A glutamate stands out at this site, a charged side chain on a helix beside a leucine-rich strand. It belongs to an NAD(P)H-binding protein from Aeromonas, the target of an 83-residue minibinder.

Target: MPTTLIFGASRGLGRAFTDHALQLGHRVVALVRHADMASELHTLGVEVVIGDALDPQAVAQACRLADRDARVVSTLGSFRQSAPVDYQGNRHVIDEMERAGLSRLLLVTSLGCGNSWQYLPERARAAFGHEVRLKSLAESWLQTSPLAWQCCSLKRSRIAIYRKTGL

Starting binder: DVEVFPDDDDDGGFQRRTYRFRTDDGGKDKVMFVHVIMMDPDDDADAFFDLAMAAALRVFRASVDDDDDDDDDDFDFMNFILN

A model of the two together, with the target as the first chain:
């Protein structure tokens, strides 16, 4: 039975991930900030940790509850809110996944992150550029994390071996 | 209506996808983009992307039925830039 660990599960895309994973019969673990939402998700069969993604210990607790094969989904973001979760929360997820030995992450970011900044229309840059830049830092944190480095090294080694021995 | 724009450049083992959702029709045009990065050391990437597609579609359908009123005027996909 697959385990899905979800950060940002209480609304929007994160709640949609939660609902769909439950529909597929997955074990779902989630971190949520508020007790009312935790009770609602618990009623649906979600294993809930109450805490804030800005607190790395809460993130660590959620990671420890998940299986080592868990698929981690982060939809953390600050739409219409002034919290720095776009970078700091996602950074904690990446760091605490590494500490817990989790290696499967789907990170929801945004159009305009990294090299795609130049495709973001000017009015979108003006309205959301700060948040996009914070999410771009989270992508960069992931790309330079030890887990991502190990994954890239393994893939490169396998490709190089095949090219040397294949025709 | 959903279009997927896979990133053909494999950035050192990351897989990126941008999903674009559009209304089909002669009604109100709505567009939503979802951008994801996935790291998976095994061959399970497709299952992860299928989960992302299904979740994004649920949100898009709900947004079409409702109000996109506060956030938007010209650029509805911004509702999803921040998740």
């Amino acid at each position: 039975m697959p385990t899905t660990l979800i950060f940002g599960a209480s609304r929007g895309l994160g709640r949609a991930f939660t609902d769909h994973a439950l529909q597929l019969g997955h074990r779902v673990v989630a971190l949520v900030r508020h007790a009312d939402m935790a009770s609602e998700l618990h009623t649906l069969g979600v294993e809930v940790v109450i805490g804030d993604a800005l607190d790395p210990q809460a993130v660590a607790q959620a990671c420890r509850l998940a299986d080592r094969d868990a698929r981690v989904v982060s939809t953390l973001g600050s739409f219409r809110q002034s919290a720095p979760v776009d970078y700091q929360g996602n950074r904690h997820v990446i760091d605490e996944m590494e500490r817990a030995g989790l290696s499967r992450l789907l990170l929801v970011t945004s159009l305009g992150c990294g090299n795609s900044w130049q495709y973001l229309p000017e009015r979108a840059r003006a309205a959301f550029g700060h948040e996009v830049r914070l999410k771009s830092l989270a992508e960069s944190w992931l790309q330079t994390s030890p887990l991502a480095w190990q994954c890239c090294s393994l893939k490169r080694s396998r490709i190089a071996i095949y090219r040397k021995t294949g025709l | 209506d959903v279009e997927v724009f896979p990133d053909d450049d494999d950035d050192g083992g990351f897989q990126r996808r941008t999903y674009r959702f559009r209304t089909d029709d002669g009604g109100k045009d709505k567009v939503m983009f979802v951008h994801v990065i996935m790291m998976d050391p095994d061959d399970d990437a497709d299952a992860f992307f299928d989960l992302a597609m299904a979740a994004a579609l649920r949100v898009f359908r709900a947004s079409v039925d409702d109000d996109d009123d506060d956030d938007d005027d010209d650029f509805d996909f911004m509702n999803f830039i921040l998740n």

All structures and outcomes here are computed predictions, not laboratory measurements. Mutations are always in the binder, and each candidate faces the baseline, the best design so far.

## Candidate 1

Problem: Binder G12 grazes target C152, and A56 grazes target L13. What would you expect G12K+A56L to do to binding strength?

Solution: Probably weaken it. No reliable complex emerges, so the baseline stays. Either larger side chain may crowd its surroundings.

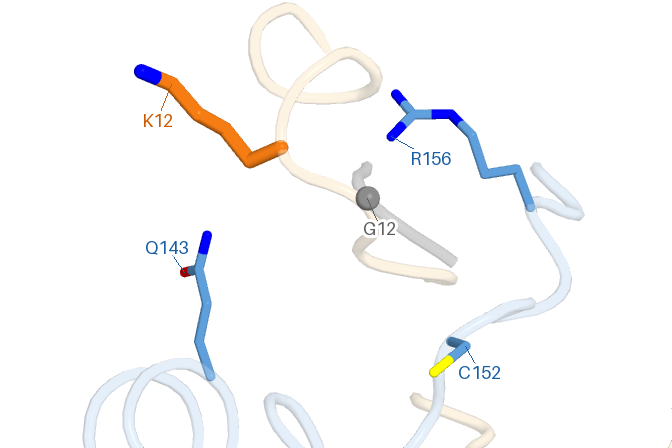
G12K near target Q143, C152 and R156, with the old side chain gray, the new orange and target residues blue. Dashes in these pictures mark polar contacts in a single prediction; the discussion ignores those that don't recur across predictions.

## Candidate 2

Problem: Binder G12 grazes target C152, D44 forms a salt bridge with target R71, and I81 rests on target S110 and F128. Does G12Y+D44S+I81L hurt or help predicted binding?

Solution: Neither, and the baseline stays. The binder shifts and all three new residues touch only lightly, suggesting that this salt bridge is dispensable here.

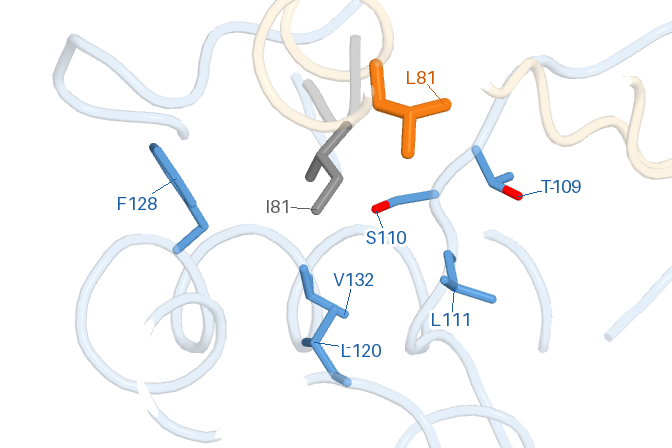
I81L near target S110, L111 and F128.

## Candidate 3

Problem: Binder V59 touches target L13, F77 has no steady partner, I81 meets target S110 and F128, and L82 meets target F79, E131 and K135. How does V59I+F77R+I81L+L82F alter recognition?

Solution: Predicted recognition is about unchanged, so the baseline stays. I59 reaches target G12, L13 and A16, while the other three lack steady contacts. Gains and losses may cancel.

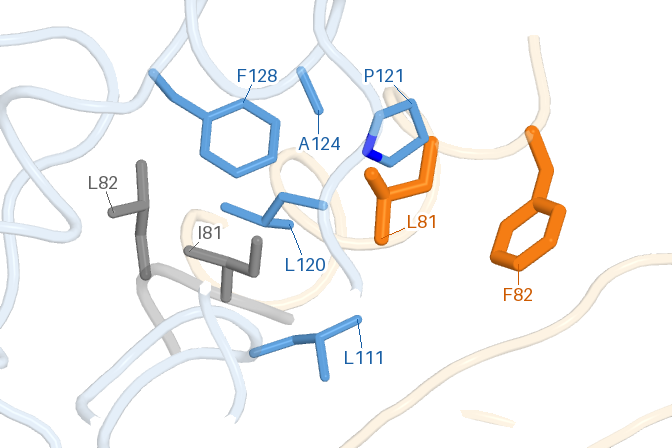
L82F+I81L near target L111, L120 and F128, with the old binder overlaid on the new pose.

## Candidate 4

Problem: Binder H35 pairs with target T109's backbone, F48 covers target R71, V73 and R104 to L106, and N79 and L82 touch target F79. What should H35S+F48I+N79F+L82V do to binding?

Solution: Probably weaken it. The placement is uncertain and the baseline stays. Losing the broad F48 ring is one plausible cause.

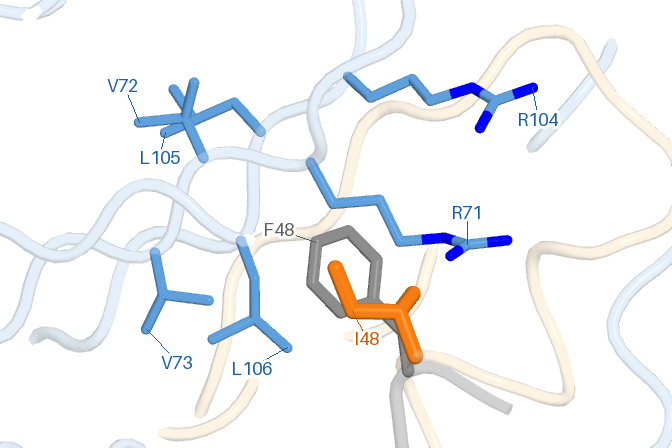
F48I near target R71, V73 and L106.

## Candidate 5

Problem: Binder A54 lies against target H20, while D70 has no lasting contact. Does A54S+D70T hurt or help?

Solution: It hurts predicted binding greatly, leaving no dependable pose, and the baseline stays. Serine favors helices less than alanine does, but the contacts cannot explain so large a loss.

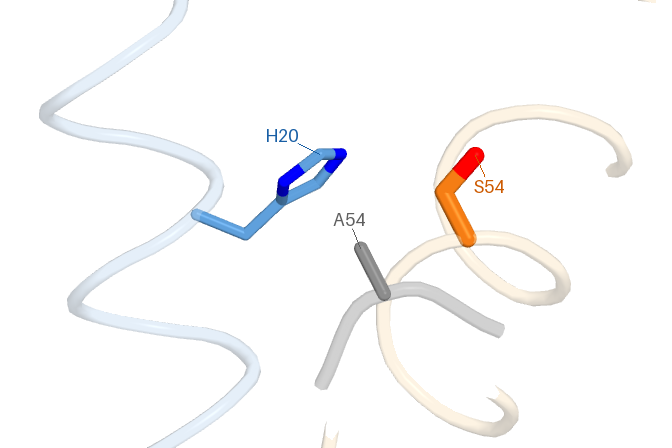
A54S beside target H20.

## Candidate 6

Problem: Binder F14 covers target L142, Q143 and A148, H35 meets target T109 and S110, and R58 hydrogen-bonds to target H20 and Q23. How does F14E+H35M+R58Q alter recognition?

Solution: Predicted recognition worsens, with no trustworthy placement, and the baseline stays. A charge may suit F14's largely nonpolar patch poorly.

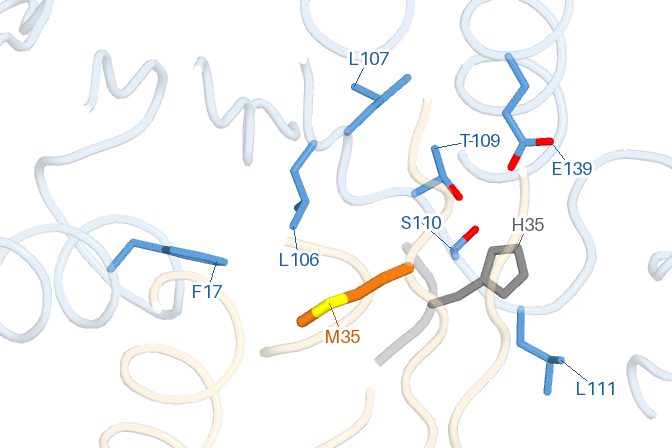
H35M near target T109, S110 and E139, overlaid on the earlier pose.

## Candidate 7

Problem: Binder V36 sits on target L106 and V108, and I81 on target S110 and F128. What do you expect V36Y+I81Q to do to binding?

Solution: Probably weaken it. The model cannot settle the complex, and the baseline stays. Tyrosine may be too bulky against the target strand.

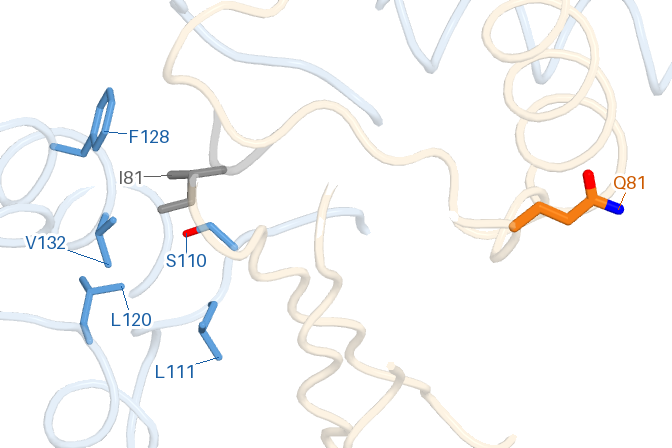
I81Q near target S110 and F128, overlaid on the earlier pose.

## Candidate 8

Problem: Binder F48 spans target R71, V73 and R104 to L106, and A55 nestles against target A16 and F17. Does F48T+A55F hurt or help?

Solution: It hurts predicted binding badly, giving no credible pose, and the baseline stays. Threonine may leave a hollow, while phenylalanine may push the helices apart.

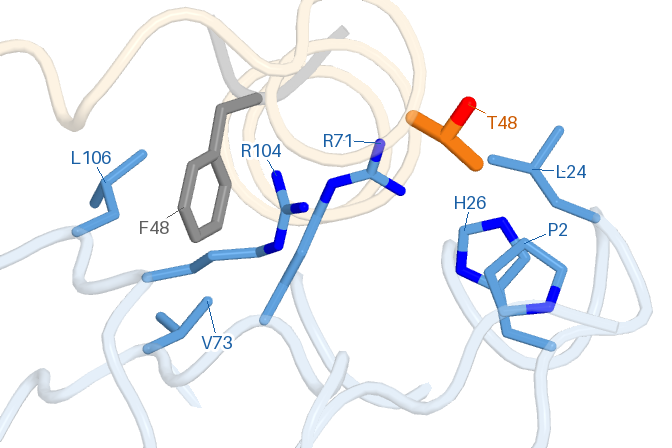
F48T near target R71, V73 and L106, overlaid on the earlier pose.

## Candidate 9

Problem: Binder R16 forms a salt bridge with target E139, while D70 and F75 lack steady partners. How does R16S+D70Q+F75Y alter recognition?

Solution: Predicted recognition worsens, the pose is unresolved, and the baseline stays. Removing the positive charge beside E139 may matter, though both D70 substitutions also accompany losses.

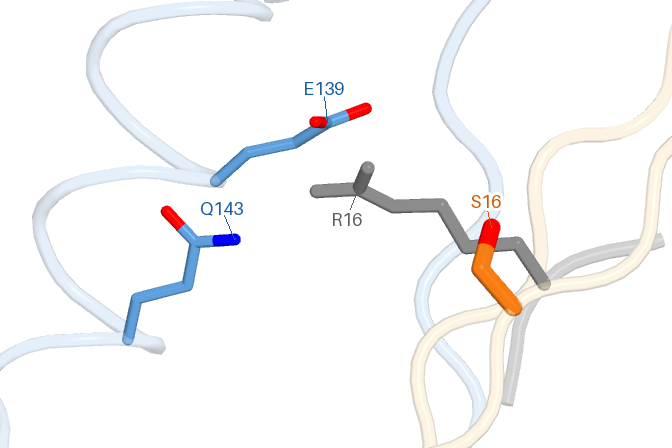
R16S near target E139 and Q143, overlaid on the earlier pose.

## Candidate 10

Problem: Neither binder D7 nor D10 holds a target contact. What would you expect D7H+D10P to do to binding?

Solution: Probably strengthen it, and this becomes the baseline. Neither new residue engages the target, though binder H35 gains target L111 and I81 loses target S110. The contacts hardly explain the gain; proline may stiffen its loop.

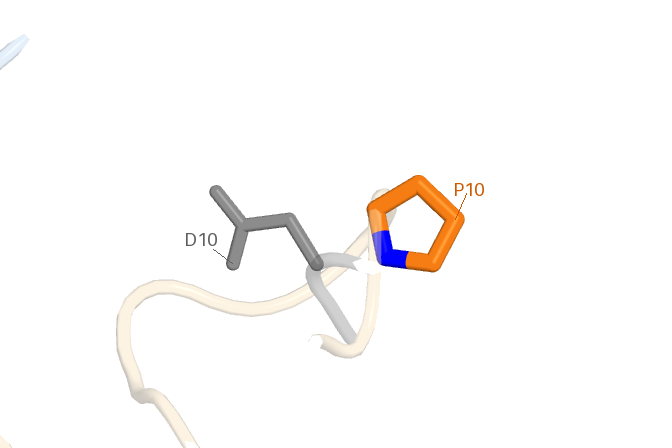
D10P, with no target residue close enough to draw.

## Candidate 11

Problem: Binder D1 and P6 lack steady contacts, H35 meets target T109 to L111, and D40 forms a salt bridge with target R104. Does D1M+P6S+H35K+D40N hurt or help?

Solution: It helps predicted binding greatly, and all four carry forward. In a shifted pose, K35 keeps the backbone pairing, forms a salt bridge with target E139 and hydrogen-bonds to target C113's backbone. N40 bonds to the backbone of target S103, L147 and W149. Lysine's reach and asparagine's ability to donate hydrogen bonds probably both contribute, though neither is tested alone.

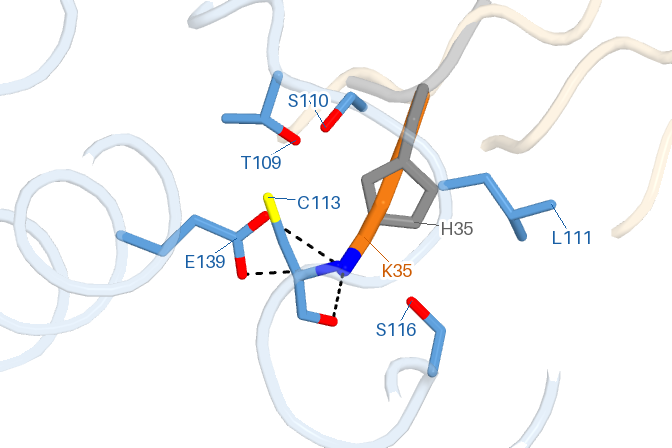
H35K near target T109, C113 and E139.

## Candidate 12

Problem: Binder D11 pairs with target C151's backbone, I37 pairs with target L107 and touches target E139, and F77 rests on target S110. How does D11E+I37L+F77W alter recognition?

Solution: Predicted recognition worsens sharply, and the baseline stays. E11 loses its pairing, W77 disengages, and L37 keeps its backbone bond but leans on target L142. Isoleucine's branching may suit this strand better.

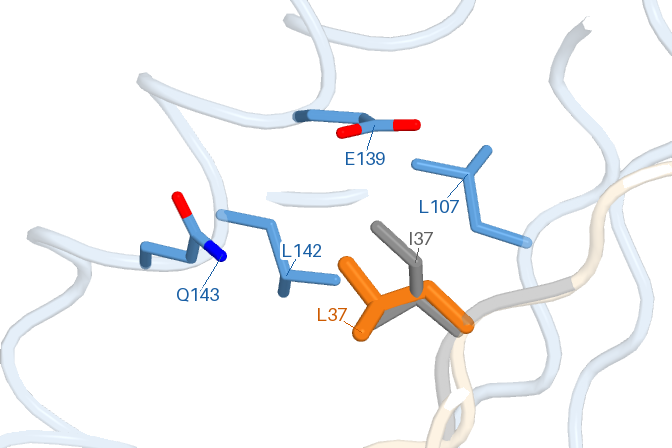
I37L near target L107, E139 and L142.

## Candidate 13

Problem: Binder D11 pairs with target C151, G12 grazes target W149, K35 binds target C113 and E139, and A54 brushes target H20. What should D11Y+G12E+K35R+A54E do to binding?

Solution: Probably weaken it greatly, so the baseline stays. R35 keeps lysine's contacts and adds target S116, E54 bonds to target H20, and Y11 and E12 meet target Q143. These gains may not repay the lost backbone bonds to target C151 and, from binder N40, to target L147.

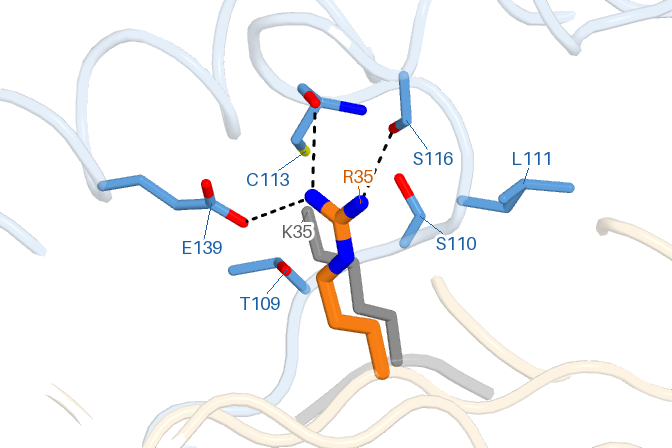
K35R near target C113, S116 and E139.

## Candidate 14

Problem: Binder K35 binds target C113 and E139, P41 grazes target W149, F49 covers target L106, and F75 touches target R123. Does K35N+P41N+F49L+F75I hurt or help?

Solution: It hurts predicted binding heavily, and the baseline stays. N35 retains target T109 and S110 but, short and neutral, loses C113 and E139. The other three disengage, so the blame may be shared.

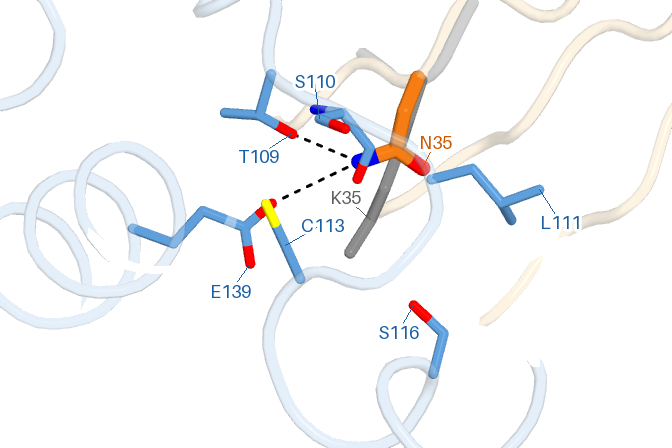
K35N near target S110, C113 and E139.

## Candidate 15

Problem: Binder T18 and L82 have no steady partners, and F75 touches target R123. How does T18I+F75L+L82F alter recognition?

Solution: Predicted recognition improves, making this the baseline. I18 brushes target L111, L75 and F82 hold no contact, and binder M38, M39 and N40 gain target R71. The benefit may be indirect, perhaps through isoleucine steadying the binder's sheet.

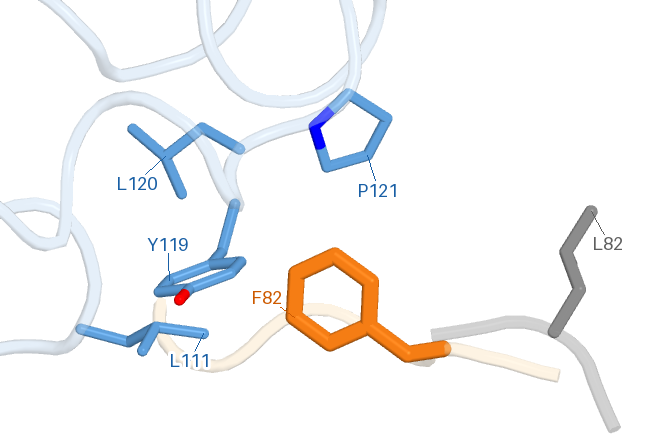
L82F near target L111, Y119 and L120, with the old binder overlaid on the new pose.

## Candidate 16

Problem: Binder V36 touches target L106 and V108, I37 meets target L107 and E139, and M39 packs among target S103, L105, L142 and A148. What do you expect V36I+I37F+M39G to do to binding?

Solution: Probably weaken it greatly, and the baseline stays. I36 loses target V108, G39 keeps only its backbone pairing, and F37 spreads onto target L142 and Q143, which binder F14 loses. Glycine probably leaves a cavity, and the new ring may displace F14.

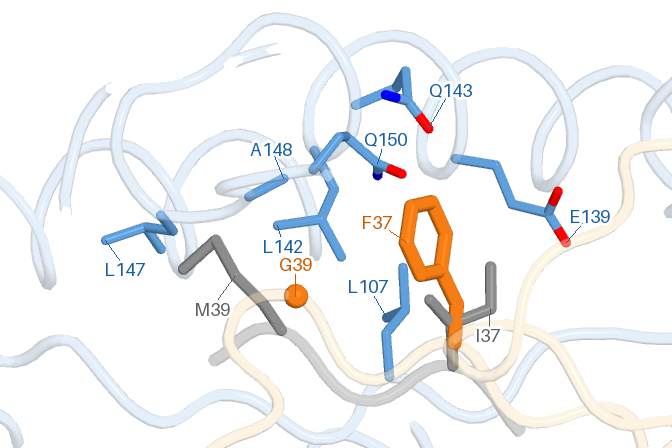
M39G+I37F near target L107, L142 and A148.

## Candidate 17

Problem: Binder M39 packs among target S103, L105, L142 and A148, and A52 faces target F17. Does M39L+A52L hurt or help?

Solution: It hurts predicted binding, so the baseline stays. L39 keeps its backbone bonds but packs only against target L147, while L52 adds target L13. Flexible methionine probably fits this hollow better.

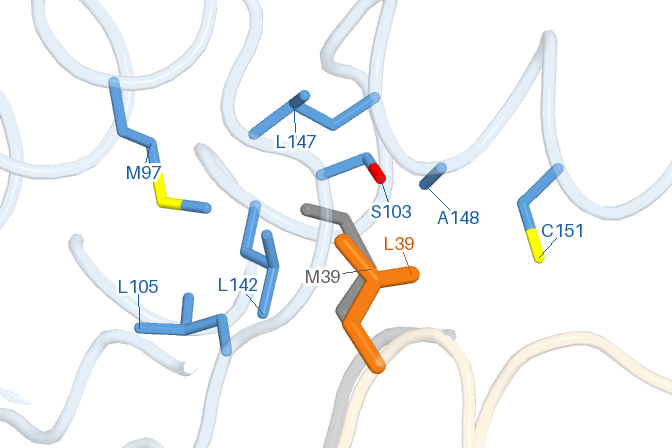
M39L near target L105, L142 and L147.

## Candidate 18

Problem: Binder V2 lacks a partner, and F14 covers target L142, Q143 and A148. How does V2Y+F14H alter recognition?

Solution: Predicted recognition worsens sharply, and the baseline stays. Y2 gains no steady contact, H14 only skims target Q143 and C151, and binder K35 loses target C113. As with glutamate earlier, a more polar residue seems ill suited here.

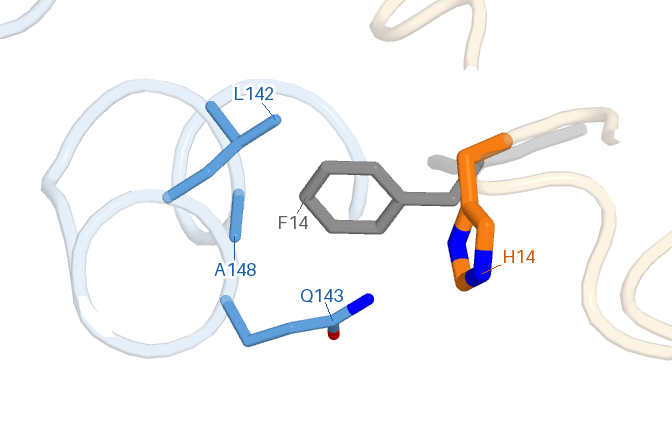
F14H near target L142, Q143 and A148.

## What the target wants

The best design is candidate 15, carrying D1M+P6S+D7H+D10P+T18I+H35K+D40N+F75L+L82F. Its predicted binding is far better than the start's, with a confidently modelled interface.

Final binder: MVEVFSHDDPDGGFQRRIYRFRTDDGGKDKVMFVKVIMMNPDDDADAFFDLAMAAALRVFRASVDDDDDDDDDDLDFMNFIFN

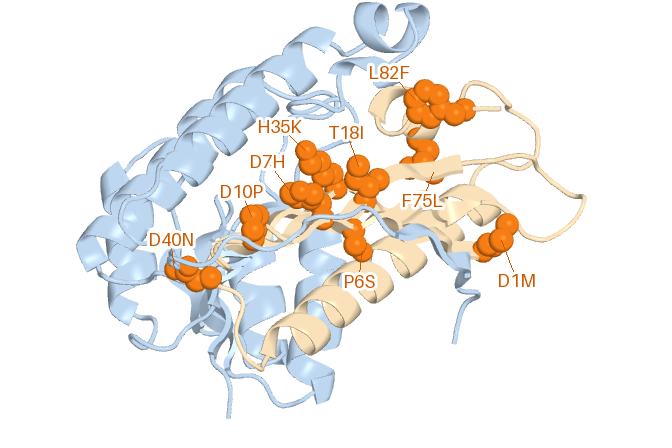
The final complex, target pale blue and binder pale orange, with side chains that differ from the start as orange spheres.

The predictions favor a binder strand pairing with target L105, L107 and T109. Along it, they favor lysine at 35 for target E139, compact branched V36 and I37, flexible M39, and asparagine at 40 to bond with the target backbone. Nearby, binder F14 supplies a nonpolar ring for target L142 and A148, and D11 pairs with target C151.

On the binder helix, they favor aromatic F48 against target F17 and V73, with small alanines at 52, 54 and 55. They disfavor polar residues at 14, smaller ones at 39 or 48, and added bulk at 36, 37 or 55. Every candidate combines mutations, so these preferences remain inferences.